# Shaping a minibinder against a nitroreductase family protein

The target was a nitroreductase family protein, or possibly one domain of it.

Target sequence: MSFFAKLFGLNQKSATQEDVAVKATQELEPSSAVSFLELIKNRRSIYAIGNNLSQTNDEIEKLIQEAIRHSPSAFNSQSSRAVILFGESHHKFWNIVLDVLKSIIPAEAVSGTEQKIQSFAAGAGTVLFYEDQNVVKGLQEQFEAYADNFPIWSEHSTAIAQFAVWNVLAEQGVGASLQHYNPIIDEKINTAFNIPAEWKLRAQLVFGSIEGNAGEKAFIDDSSRFKTFG

Starting minibinder of 80 residues: MSKKEEFYERARKLRAKMKKYLDNNEKPSEETMEKFFDELGYLYEMAEKIDKKDDDDENAVNMALIIILAAYYKLLKQNS

The target site combined a nonpolar surface, including Ile104, Ile105, Pro106 and Ile184, with a more polar region around Arg44, Tyr47, Gln179 and Tyr181. All structures and effects on binding were computed rather than measured, and may be mistaken. Each variant of the binder was compared with the baseline, the best design up to that point.

## Charged and aromatic contacts

The first variant changed glutamate 45 to histidine and lysine 77 to tyrosine, and it greatly underperformed the starting design in silico. On binder helix 2, Glu45 had sat near the like charge of target Glu108, while on helix 3, Lys77 had formed a salt bridge with target Glu187. Neither replacement held a steady contact. Losing the bridge may have outweighed any relief of repulsion, although the mutations were not tested separately.

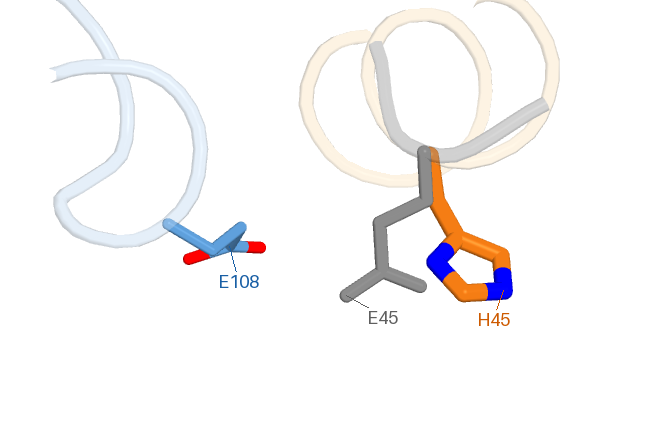
Glutamate 45 to histidine beside target Glu108, with the old side chain gray, the new one orange and the target blue. Here and below, any dashes link polar atoms that lie close in one sampled model; the text counts only contacts that most of the models share.

Aspartate 56 to tyrosine with isoleucine 66 to tryptophan, both on helix 3, also underperformed by a wide margin. Asp56 had paired with target Arg44, and Ile66 had rested against target Tyr181. The variant could not be placed reliably on the target, perhaps because a charge was lost, a bulky ring did not fit, or both.

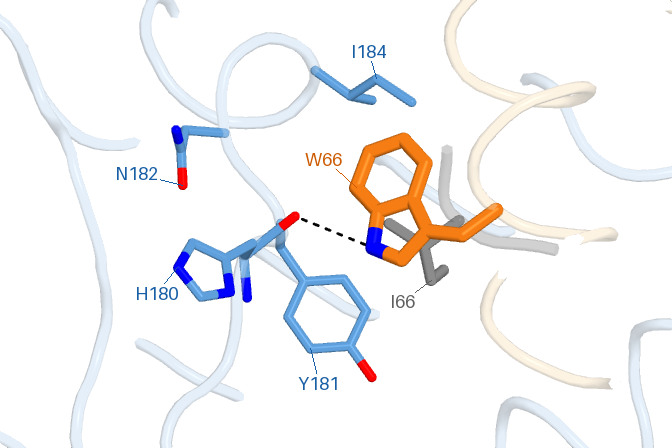
Isoleucine 66 to tryptophan, with target His180, Tyr181, Asn182 and Ile184.

Combining isoleucine 67 to valine with tyrosine 73 to tryptophan, again on helix 3, outperformed the baseline in silico. Position 67 had no lasting target contact in either form. Trp73 retained the tyrosine's packing against target Ile104 and Ile184 and added Pro183, suggesting that the larger ring covered more nonpolar surface. Both mutations were carried forward.

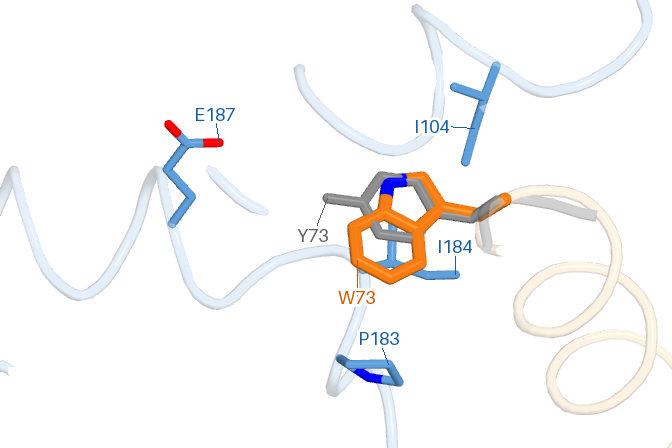
Tyrosine 73 to tryptophan, with target Ile104, Pro183, Ile184 and Glu187.

## Along helix 2

Glycine 41 to alanine outperformed the new baseline in silico and was kept. The glycine had only grazed target Pro106 and Glu108, whereas alanine packed against Pro106. Binder Tyr44 gained a contact with that proline as Leu40 lost one, and Glu45 no longer crowded target Glu108. The added methyl group probably improved the fit and may also have steadied the helix.

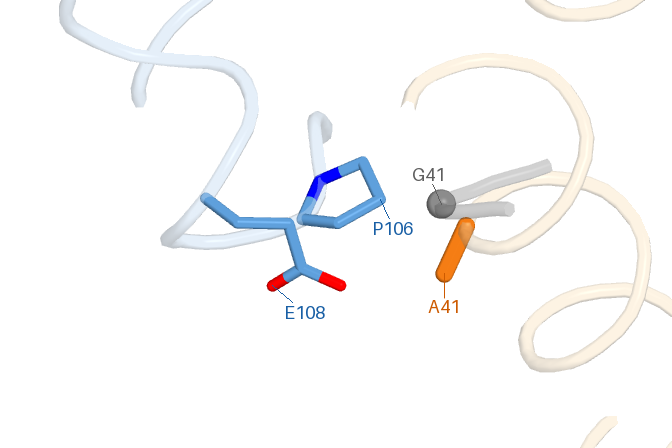
Glycine 41 to alanine, with target Pro106 and Glu108.

Threonine 32 to valine made no appreciable difference and was not retained. Neither side chain engaged the target steadily.

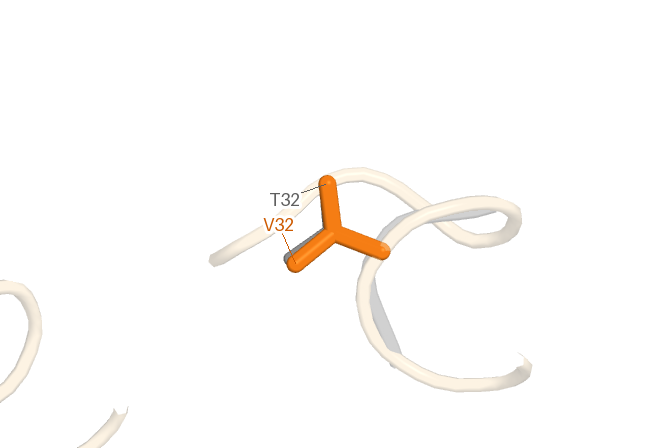
Threonine 32 to valine, with no target residue close enough to draw.

## Helix 3 and its neighbors

With isoleucine 66 to glutamine and leucine 69 to glutamine, the binder underperformed severely in silico. Ile66 had contacted target Tyr181, and Leu69 had nestled among target Ile104, Ile105 and Ile184. No dependable arrangement of the complex emerged afterward. Polar amides are costly to bury without hydrogen bond partners, which could explain the loss.

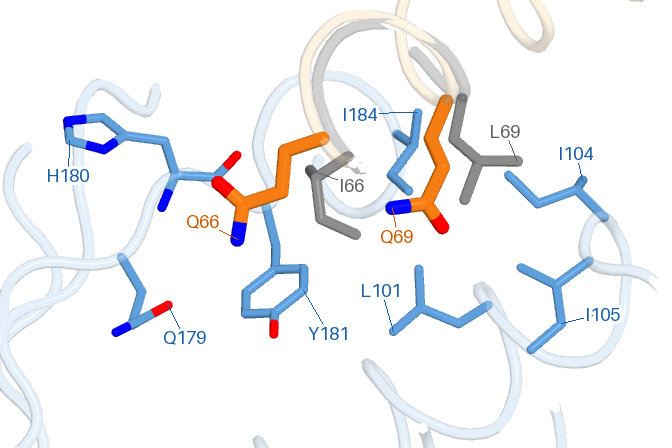
Isoleucine 66 to glutamine and leucine 69 to glutamine, with target residues including Ile104, Ile105, Tyr181 and Ile184.

Aspartate 55 to tyrosine underperformed the baseline. Both side chains lay against target Tyr47, so the ring found no new partner. Elsewhere, binder Asn62 lost a hydrogen bond to target Tyr181 and binder Glu45 again approached target Glu108, hinting that the extra bulk shifted the binder.

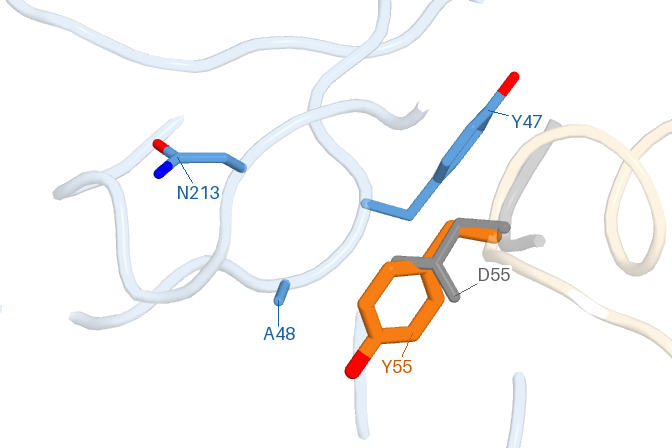
Aspartate 55 to tyrosine, with target Tyr47, Ala48 and Asn213.

A variant carrying tyrosine 44 to arginine and leucine 69 to methionine greatly underperformed in silico. From helix 2, Tyr44 had covered target Ile105, Pro106 and Ala109, next to the isoleucines contacted by Leu69. The variant's position on the target was uncertain. A charged arginine and a more flexible methionine may each have suited this surface poorly.

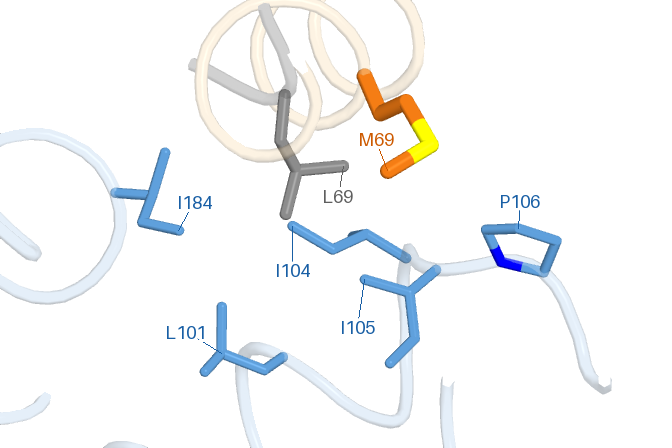
Leucine 69 to methionine, with target Leu101, Ile104, Ile105, Pro106 and Ile184.

Aspartate 55 to glycine with methionine 63 to glutamine outperformed the baseline in silico, and both were adopted. Met63 had leaned on target His180, whereas Gln63 hydrogen bonded to target Gln179. Gly55 scarcely reached target Tyr47, whose hydrogen bond partner switched from binder Asn59 to Asp56. A better polar network was a plausible cause, but neither mutation could be credited alone.

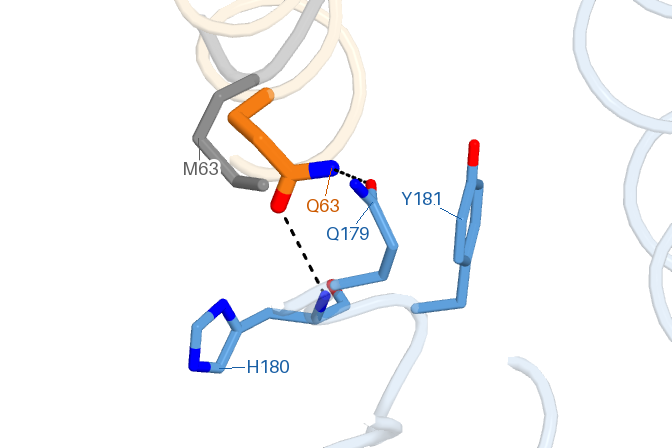
Methionine 63 to glutamine, with target Gln179, His180 and Tyr181.

## The outer surface and the contact at target Pro106

Glutamate 9 to alanine on helix 1, together with lysine 35 to glutamine on helix 2, performed about as well as the baseline and was set aside. Neither position had a stable target contact before or after.

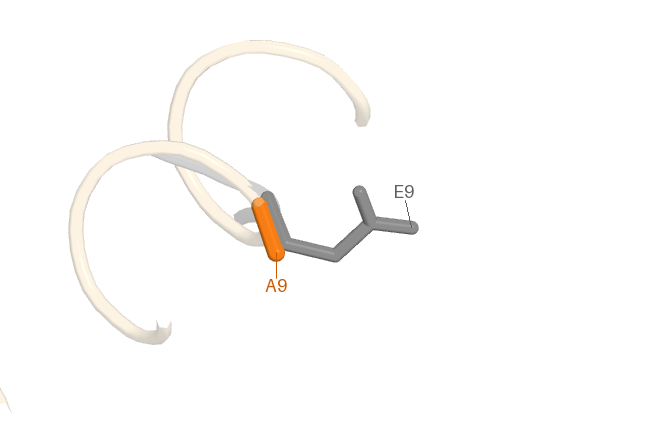
Glutamate 9 to alanine, with no target residue in range.

Phenylalanine 37 to methionine on helix 2 and aspartate 57 to glutamate on helix 3 together came out roughly level, leaving the baseline in place. Met37 kept the contact with target Pro106 but lost Ile105, while position 57 remained unengaged. The salt bridge to target Arg44 passed from binder Asp56 to Asp54, so gains may have offset losses.

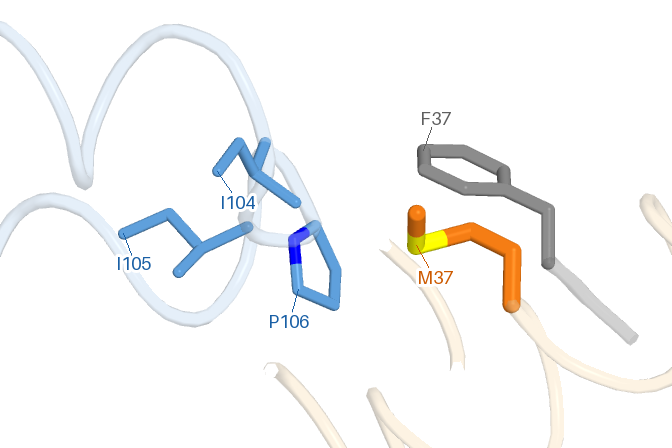
Phenylalanine 37 to methionine, with target Ile104, Ile105 and Pro106.

When phenylalanine 37 to methionine was paired instead with glutamate 6 to lysine on helix 1, the variant underperformed in silico. Met37 preserved packing against target Ile105 and Pro106, and neither residue at position 6 had a steady partner. Binder Asp56 changed partners, and Gln63 lost its bond to target Gln179. That loss may have mattered, but contacts at the mutated positions did not explain the result.

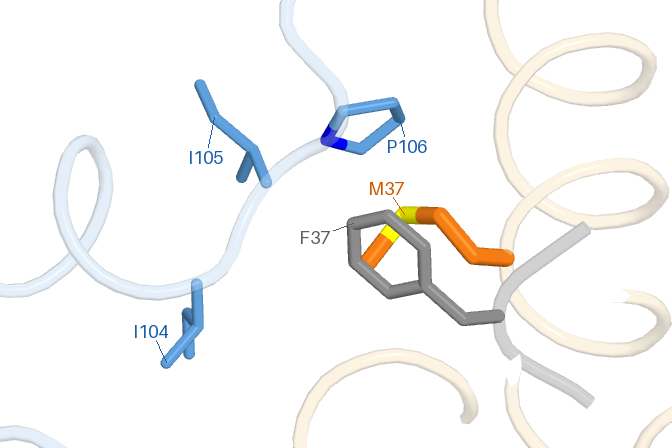
Phenylalanine 37 to methionine in this pairing, with target Ile104, Ile105 and Pro106.

## Polar contacts and the periphery

Asparagine 59 to glycine with glutamine 63 to tyrosine underperformed the baseline. Both helix 3 residues had hydrogen bonded to target Gln179, and both bonds disappeared. Gly59 also gave up most of the packing against target Tyr47, while Tyr63 settled against target His180. Aromatic packing apparently could not replace what the two amides had supplied.

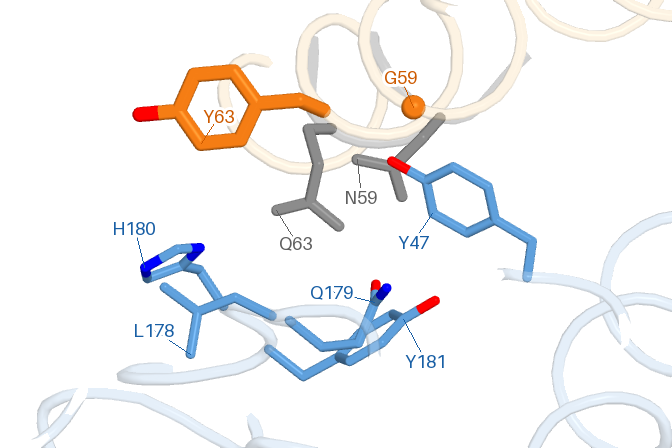
Asparagine 59 to glycine and glutamine 63 to tyrosine, with target residues including Tyr47, Gln179 and His180.

On its own, aspartate 57 to glutamate left performance essentially unchanged and was not kept. It preserved the charge at a position with no consistent target contact.

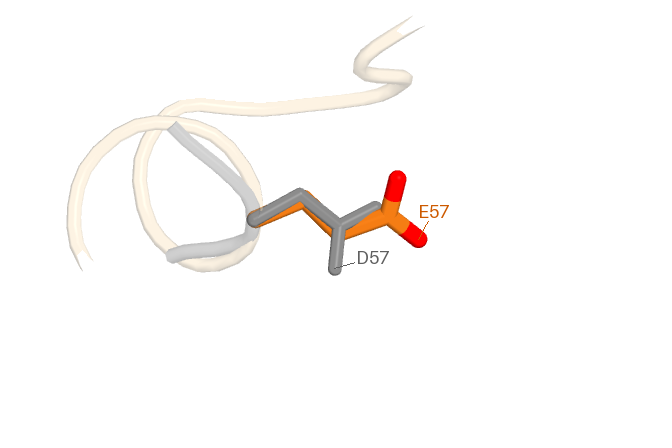
Aspartate 57 to glutamate, with no target residue near enough to show.

The pairing of arginine 10 to glutamate on helix 1 and aspartate 38 to glutamate on helix 2 underperformed in silico. Neither position engaged the target steadily in either form, and the contacts offered no explanation.

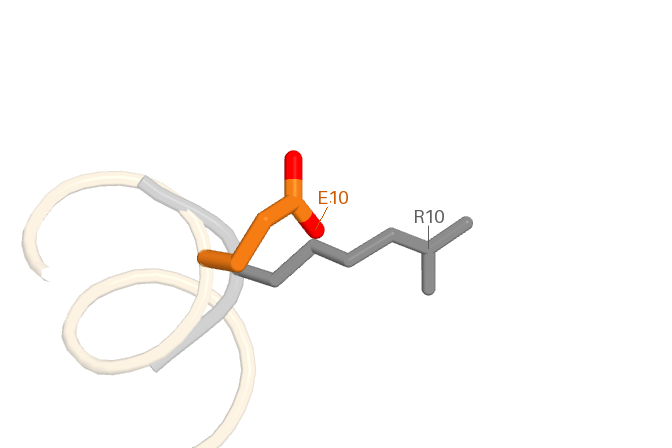
Arginine 10 to glutamate, with no target residue within drawing distance.

Glutamate 45 to arginine on helix 2 roughly matched the baseline and was not adopted. Glu45 had no persistent contact by this stage, whereas Arg45 formed a salt bridge with target Glu108. Competition from water may have left this bridge with little net benefit.

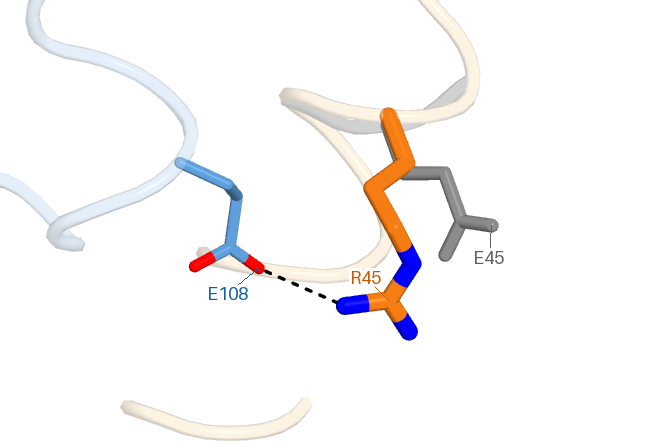
Glutamate 45 to arginine, with target Glu108.

## The interface as a whole

The best design combined glycine 41 to alanine, aspartate 55 to glycine, methionine 63 to glutamine, isoleucine 67 to valine and tyrosine 73 to tryptophan. It far outperformed the starting design in silico.

Final sequence: MSKKEEFYERARKLRAKMKKYLDNNEKPSEETMEKFFDELAYLYEMAEKIDKKDGDDENAVNQALIVILAAYWKLLKQNS

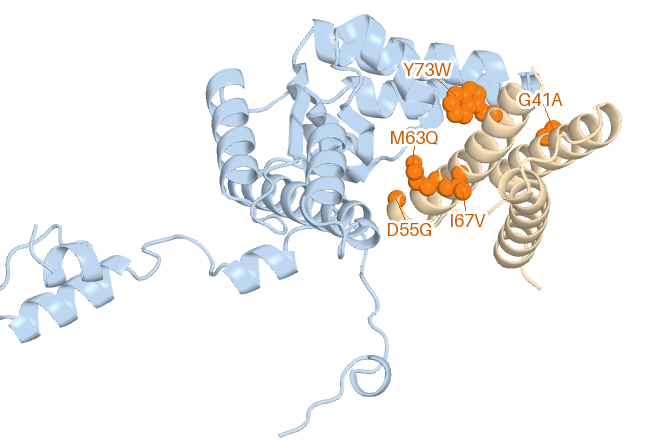
The final complex, with the target pale blue, the binder pale orange and side chains that differ from the start as orange spheres.

The predictions favored a nonpolar face across two binder helices. On helix 2, a small alanine at 41 and aromatic Phe37 and Tyr44 covered the surface around target Pro106, with methionine tolerated at 37 in one of two pairings. On helix 3, branched Ile66 met target Tyr181, while Leu69, Ala70 and the broad ring of Trp73 covered the patch around target Ile104 and Ile184.

In the polar region, the favored design had amides at binder positions 59 and 63 for target Gln179, and at 62 for target Tyr181. Acidic residues at 56 and 58 paired with target Arg44 and Lys116, respectively. The predictions argued against tyrosine at 55, against replacing Glu45 and Lys77 together with histidine and tyrosine, and against combinations that made the nonpolar face polar, put large rings at 56 and 66, or removed the amides facing target Gln179. Variants altered only outside the interface brought no predicted gain.